Engineer: The target is a DUF551 domain-containing protein, possibly just one domain of it. Its sequence is MENRWIPVSEKMPEERDSMFAKFKGTSKWKEAMFEKISKDVLVTILFKQSLFVQSAHTVDGKWKNDLLKLGGKVVAWMPLPEPYKEK

The starting design is a 92-residue minibinder: SDEFTPKEAEIADKIIEAIIDEAPDTPEAIEKKLDSGAFYKAVKKALKKIEDKAAVRRVAEKLRRQLRAQGDNLTSSEKALLKVVERYLKEN

The two are predicted to dock like this:
């Protein structure tokens, strides 16, 4: 697996359907139930002209991270590495 | 494995439908309602008529495993589902 930063302008992370997605288009459907969500990824966030690396994920194509609530913008992402394993 | 048999899939659908019926219209409102117990009450009512309680328990265990495998990356409705199945398994 190549670990490179992917600009958000080129590609967004893959999202899975929620377990509720099978009810899309039925009389039971509420828009709040049909959410797509990505796995956690590393993100580069631009905040007050500085670059920070954190983790985040997307929901329905929108980034979720606490620094974004303060005005940050995700500019790039890449998959999380595998966890460290002791030998 | 975590695959559902056809009977188990029907039970899972009843759980999901009960959560849908109880849910408010926005993800934010769902999040605010997670600790109210209302989702659990709705699901418990929906499951009351199912005679095969062992099948209900197997479904709840499989759903819990699937949801826990996602870590913190759950949708608001999936958070409601996880809270419901965890409480069901604790109390039943």
């Amino acid at each position: 697996m190549e670990n490179r930063w992917i600009p958000v302008s080129e590609k967004m992370p893959e999202e899975r359907d929620s377990m509720f997605a099978k009810f899309k288009g039925t009389s039971k459907w509420k828009e709040a139930m049909f959410e797509k969500i990505s796995k956690d990824v590393l993100v580069t966030i631009l905040f007050k002209q500085s670059l920070f690396v954190q983790s985040a994920h997307t929901v329905d194509g929108k980034w979720k991270n606490d620094l974004l609530k303060l005005g940050g913008k995700v500019v790039a992402w890449m998959p999380l590495p595998e966890p460290y394993k002791e030998k | 494995s975590d695959e559902f048999t056809p009977k188990e899939a029907e039970i899972a659908d009843k759980i999901i439908e009960a959560i849908i019926d109880e849910a408010p219209d926005t993800p934010e409102a769902i999040e605010k309602k997670l600790d109210s117990g209302a989702f659990y009450k709705a699901v418990k009512k929906a499951l009351k008529k199912i005679e095969d309680k062992a099948a209900v328990r197997r479904v709840a265990e499989k759903l819990r495993r699937q949801l826990r495998a996602q870590g913190d990356n759950l949708t608001s409705s999936e958070k409601a589902l996880l809270k419901v199945v965890e409480r069901y398994l604790k109390e039943n």

What is the site like?

Analyst: It is mostly loops. The target's Met19, Phe20, Phe23, Met33, Phe34 and Ile37 offer hydrophobic surface, bordered by charged residues such as Arg16, Lys22, Lys28 and Asp40. All structures and binding outcomes here come from a prediction model, with nothing measured in an assay.

Engineer: The first mutant combines Q66I and Q70N in the binder's fourth helix. Gln66 rests on the target's Met19, and Gln70 packs and hydrogen-bonds with its Arg16. What happens?

Analyst: Computed binding goes up, and this becomes the incumbent, the design that later mutations are added to. Ile66 keeps the Met19 contact, and the shorter Asn70 keeps the hydrogen bond. A hydrophobic partner plausibly suits methionine better, but neither mutation can be credited separately.

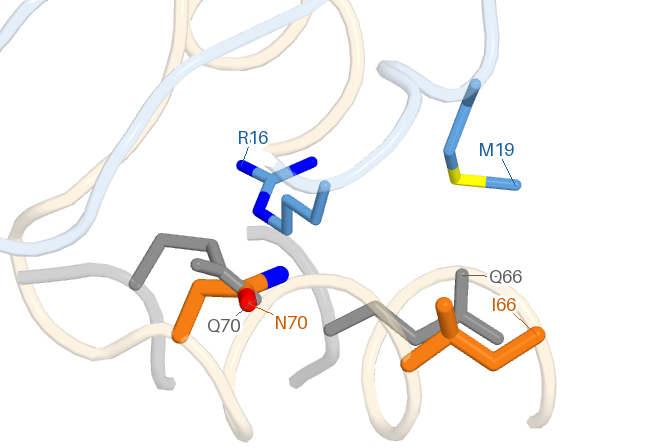
Q66I and Q70N beside the target's Arg16 and Met19, with old side chains gray, new ones orange and target residues blue. Throughout, dashed lines are the polar contacts of just the one model drawn; the text counts only contacts that most of the models share.

Engineer: What about L81I? Leu81, in the binder's fifth helix, lies against the target's Phe20.

Analyst: The calculation disfavors it, so Leu81 stays. Ile81 touches both Met19 and Phe20, and the added contact doesn't explain the loss.

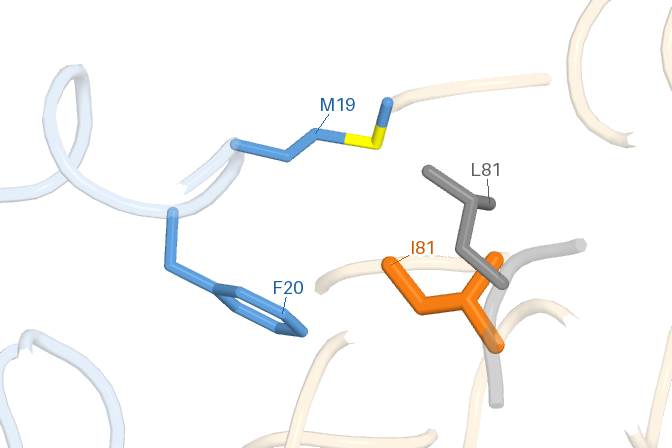
L81I with the target's Met19 and Phe20.

Engineer: In the second helix, Ile30 packs against the target's Ala32. How does I30L fare?

Analyst: It is predicted to be neutral and isn't kept. Leucine makes the same contact, so the two shapes seem interchangeable, even though binder Asp25 gains backbone hydrogen bonds to the target's Glu31 and Ala32.

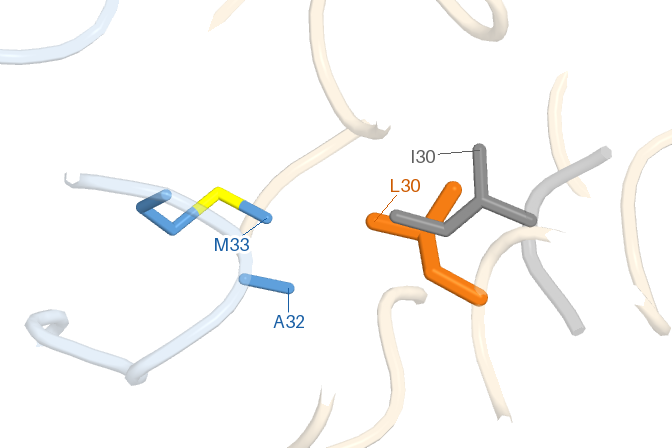
I30L near the target's Ala32 and Met33.

Engineer: Thr75, in the loop before the fifth helix, touches the target's Ile37. What does T75P do?

Analyst: The modelled interface improves, giving a new incumbent. Pro75 lies against Phe34 as well as Ile37. Its nonpolar ring probably suits that patch and may stiffen the loop. Elsewhere, the binder's Ile16 reaches Met19 and its Asp25 hydrogen-bonds to the backbone of Glu31.

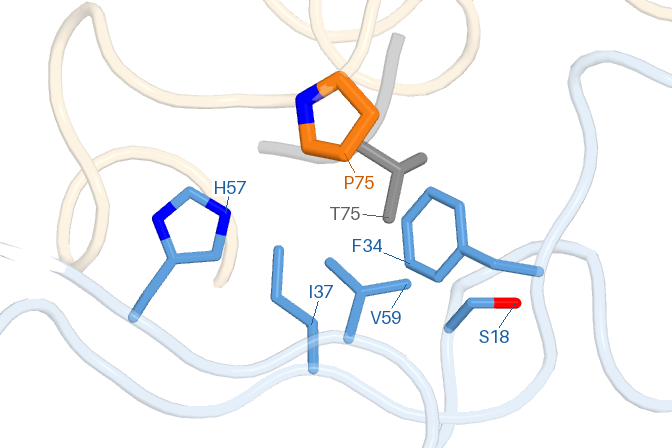
T75P among target residues including Phe34 and Ile37.

Engineer: Asn70 now hydrogen-bonds to the backbone of the target's Ser38. And with N70R?

Analyst: Computed binding drops sharply, so Asn70 remains. Arg70 packs against the target's Arg16 and Met19 but lacks that hydrogen bond. It also brings two positive charges together, and their repulsion is a likely cause.

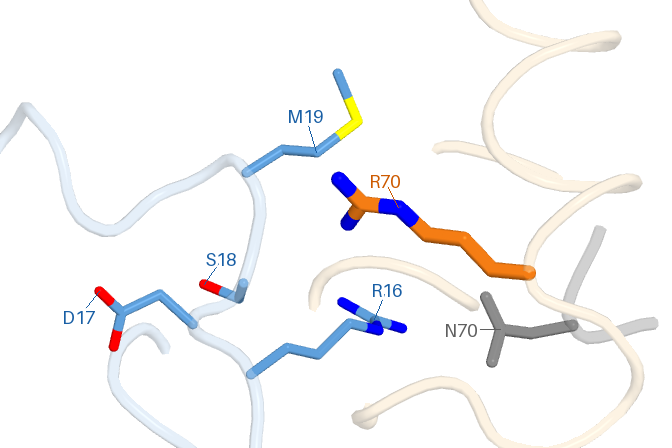
N70R near the target's Arg16 and Met19, with the old binder laid onto the new pose.

Engineer: How about E17Y in the first helix, where Glu17 leans on the target's Phe23?

Analyst: The calculation has no real preference, and Glu17 stays. Tyrosine touches Phe23 and adds the target's Lys28, but the extra packing apparently counts for little.

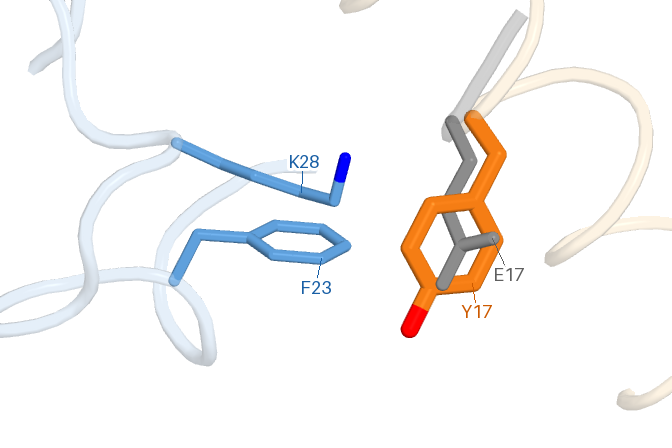
E17Y beside the target's Phe23 and Lys28.

Engineer: Take L67E with E78M. Leu67, in the fourth helix, grazes the target's Arg16 and Met19. Glu78, in the fifth, forms a salt bridge with Arg16, hydrogen-bonds to the Met19 backbone and packs against Ser18, Phe20 and Phe34.

Analyst: The modelled interface deteriorates, and the pair is dropped. Glu67 makes its own salt bridge to Arg16 and touches Met19, while Met78 only packs on Phe34 and Ile37. Binder Ile66 also loses its contacts. The relocated charge may not replace Glu78's polar network, though either mutation could be responsible.

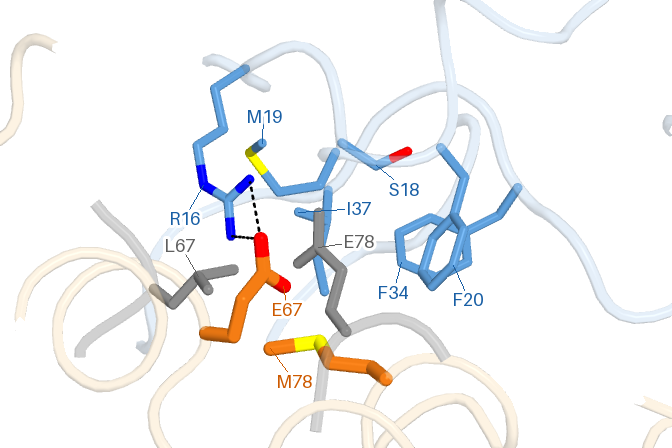
L67E and E78M with target residues including Arg16, Met19, Phe34 and Ile37.

Engineer: Suppose E17Y, at the Phe23 contact, comes with E78F, at that same Arg16 salt bridge.

Analyst: This mutant is strongly disfavored by the calculation and is discarded. The model cannot place the binder reliably, so there are no new contacts to read. Since E17Y alone is neutral, E78F is the likely cause: phenylalanine is bulky and can make neither of glutamate's polar interactions.

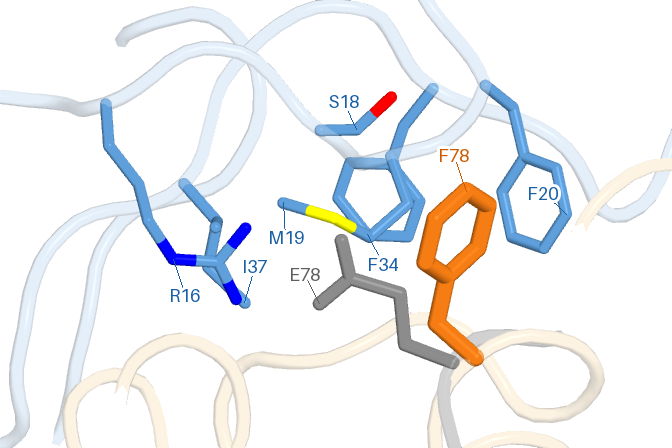
E78F laid onto the earlier design's pose, near target residues including Arg16, Met19 and Phe20.

Engineer: What of I16E with I30M? Ile16, in the first helix, packs against the target's Met19, Phe20 and Phe23, while Ile30 now just brushes Ala32.

Analyst: Computed binding holds level, and the incumbent stands. Glu16 retains Met19 and Phe20, loses Phe23 and forms a salt bridge with the target's Lys22, perhaps an even trade. Met30 remains marginal to the interface.

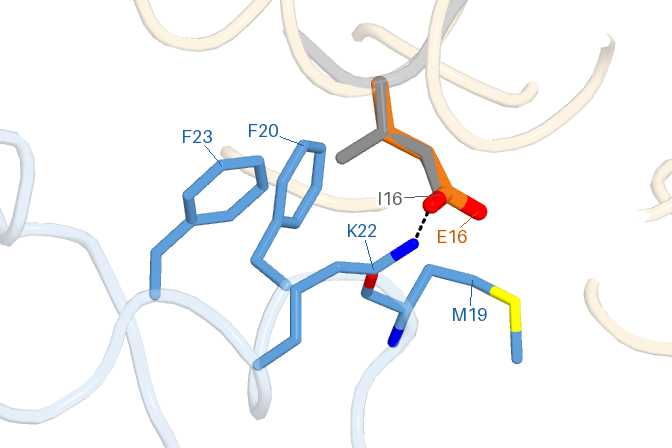
I16E with the target's Met19, Phe20, Lys22 and Phe23.

Engineer: Consider A23G with S77F. Ala23, in a binder loop, hydrogen-bonds through its backbone to the target's Lys30. Ser77, in the fifth helix, touches Phe20 and Ala32 and hydrogen-bonds to the latter's backbone.

Analyst: Together they are predicted to be neutral, and neither is adopted. Gly23 keeps the backbone bond, which needs no side chain. Phe77 spreads over the target's Phe20, Lys30, Ala32 and Met33, but its hydrogen bond is gone, as is one from binder Asp25 to Glu31. Gains and losses may cancel.

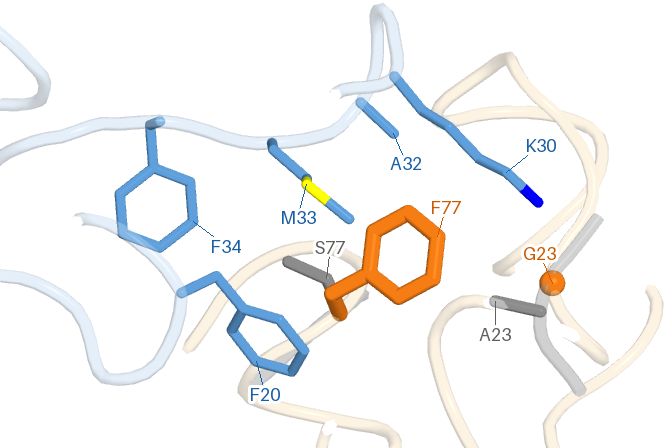
A23G and S77F near the target's Phe20, Lys30, Ala32, Met33 and Phe34.

Engineer: And P24S with L67S? The loop residue Pro24 skims the target's Lys30, and Leu67 has only its light contact with Arg16 and Met19.

Analyst: They are predicted to diminish binding greatly, so both are left behind. The serines touch the same residues just as lightly, although the binder's Asp25 and Thr26 lose interactions with Glu31. That hardly explains so large a drop. Proline may brace the loop, or leucine may support the fold, but the pair can't distinguish these.

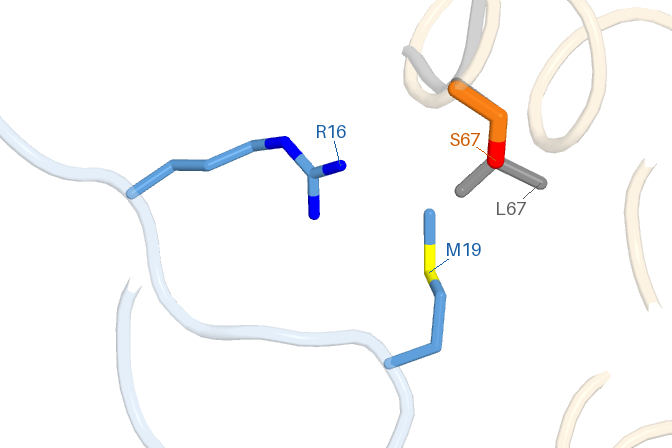
L67S beside the target's Arg16 and Met19.

Engineer: Asp21, in the first helix, has a salt bridge with the target's Lys28. What does D21Q give?

Analyst: Computed binding is essentially unchanged, and Asp21 stays. Gln21 gives up the bridge and only grazes Lys30, which suggests this charge pair contributes little.

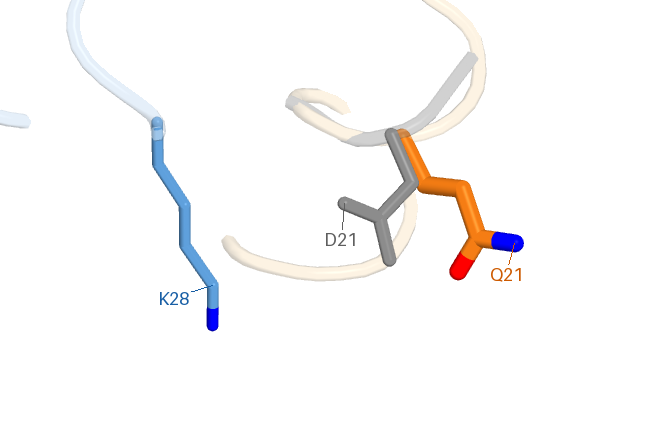
D21Q with the target's Lys28.

Engineer: What about L67P alone, at that faint contact with Arg16 and Met19?

Analyst: It is predicted to be deleterious and isn't carried forward. Pro67 packs on Met19, but binder Ile16 loses that residue and Asp25 loses a hydrogen bond to Glu31. Proline lacks the amide hydrogen a helix uses, so it may distort this one. More broadly, the fourth helix may need leucine's hydrophobic bulk, which glutamate and serine also remove.

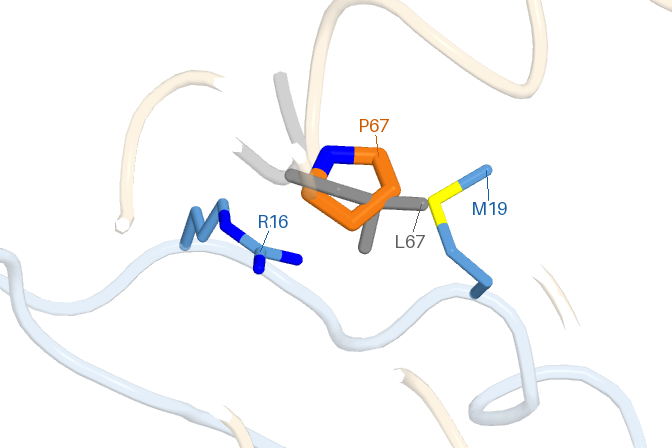
L67P near the target's Arg16 and Met19.

Engineer: Ser76, at the start of the fifth helix, makes slight contact with the target's Ala32. How does S76Y do?

Analyst: Computed binding goes down, so serine is retained. Tyr76 finds no consistent partner on the target, and the binder's Asp25 and Thr26 again lose interactions with Glu31. The large ring may disturb that neighborhood while offering nothing back.

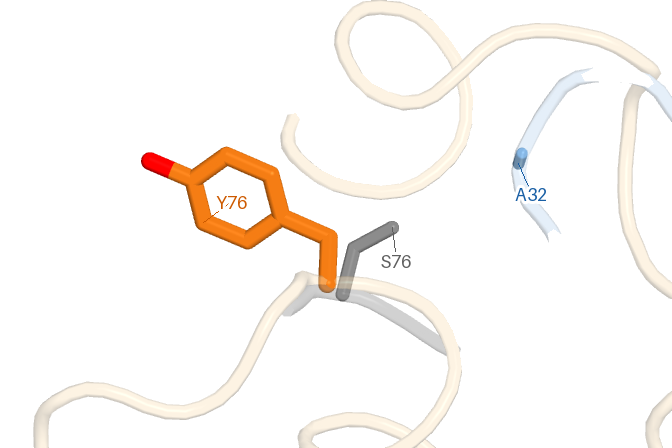
S76Y with the target's Ala32.

Engineer: Now L81I again, on the incumbent carrying Pro75, where Leu81 packs against the target's Met19.

Analyst: Here it is predicted to boost binding, and the mutant takes over as incumbent. Ile81 contacts Met19 and Phe20, as it did before. Binder Leu67 also settles onto Met19, and Asn73 gains hydrogen bonds to the target's Asp40 and Ser55. The two backgrounds differ only by T75P, so proline may position the helix in a way that suits isoleucine.

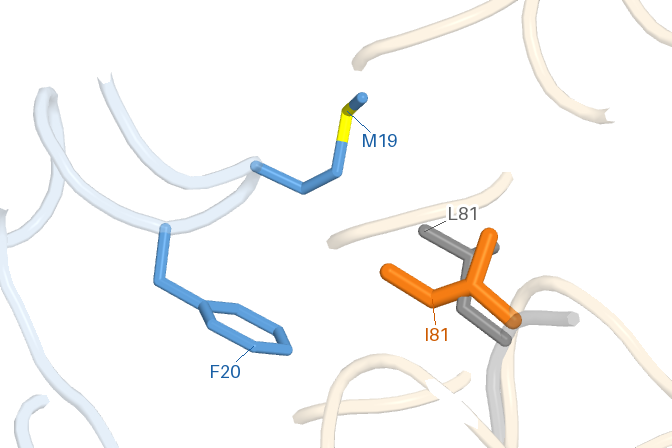
L81I in the Pro75 background, with the target's Met19 and Phe20.

Engineer: Ile16 still sits against the target's Met19, Phe20 and Phe23. What follows from I16K?

Analyst: The modelled interface is about as good as before, and Ile16 stays. Lys16 keeps all three contacts and hydrogen-bonds to the Met19 backbone. Like glutamate earlier, it probably packs with its carbon stem while the charged tip finds a polar partner.

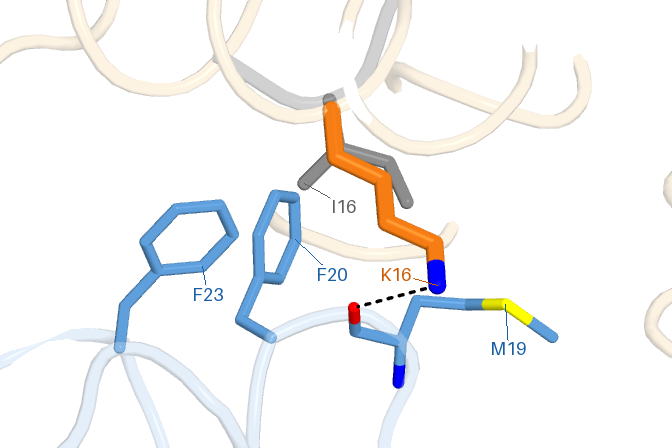
I16K beside the target's Met19, Phe20 and Phe23.

Engineer: Gly71, in the loop after the fourth helix, lightly touches the target's Asp40. What about G71R?

Analyst: The calculation disfavors it, leaving the incumbent in place. Despite the opposite charges, Arg71 makes no stable target contact. Binder Asn70 gains contacts with Lys39 and Asp40 but loses its Arg16 hydrogen bond, and both it and Asp72 lose backbone bonds to Asp40. Glycine probably permits a turn that aligns these neighbors.

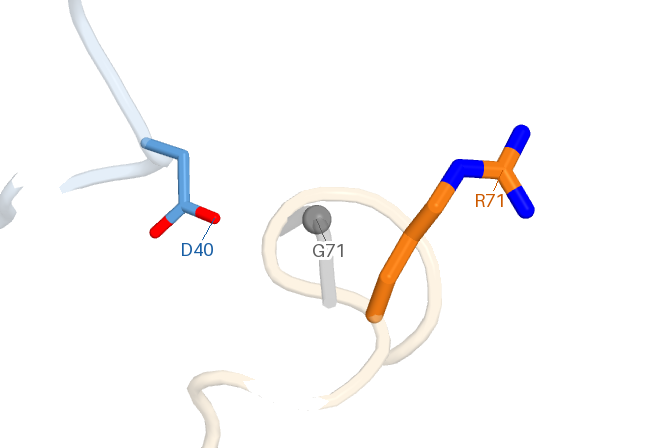
G71R near the target's Asp40.

Engineer: Which design comes out best overall?

Analyst: The one carrying Q66I, Q70N, T75P and L81I. Its computed binding is far better than the starting design's, and its interface is predicted with confidence. The sequence is SDEFTPKEAEIADKIIEAIIDEAPDTPEAIEKKLDSGAFYKAVKKALKKIEDKAAVRRVAEKLRRILRANGDNLPSSEKAILKVVERYLKEN

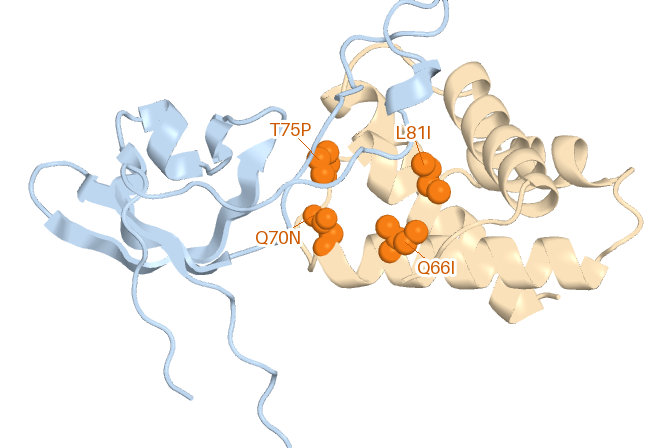
The final complex, with the target pale blue, the binder pale orange and side chains that differ from the start as orange spheres.

Engineer: So what does this target want from a binder?

Analyst: The predictions favor hydrophobic cover for the target's Met19, Phe20 and Phe23, supplied by the binder's Ile16, Ile20, Ile66, Leu67 and Ile81, with the last favored only alongside Pro75. That proline itself lies on the target's Phe34 and Ile37. They also favor Glu78 pairing with the target's Arg16 and the Met19 backbone, a small neutral amide at binder position 70, and Gly71 in the loop that hydrogen-bonds to Asp40.

Binder positions 16, 17, 21 and 30 tolerate the substitutions tried. The calculation argues against a positive charge at 70, a hydrophobic replacement for Glu78, large side chains at 71 or 76, and proline at 67. Keeping both Pro24 and Leu67 is the safer choice, however little Pro24 touches the target.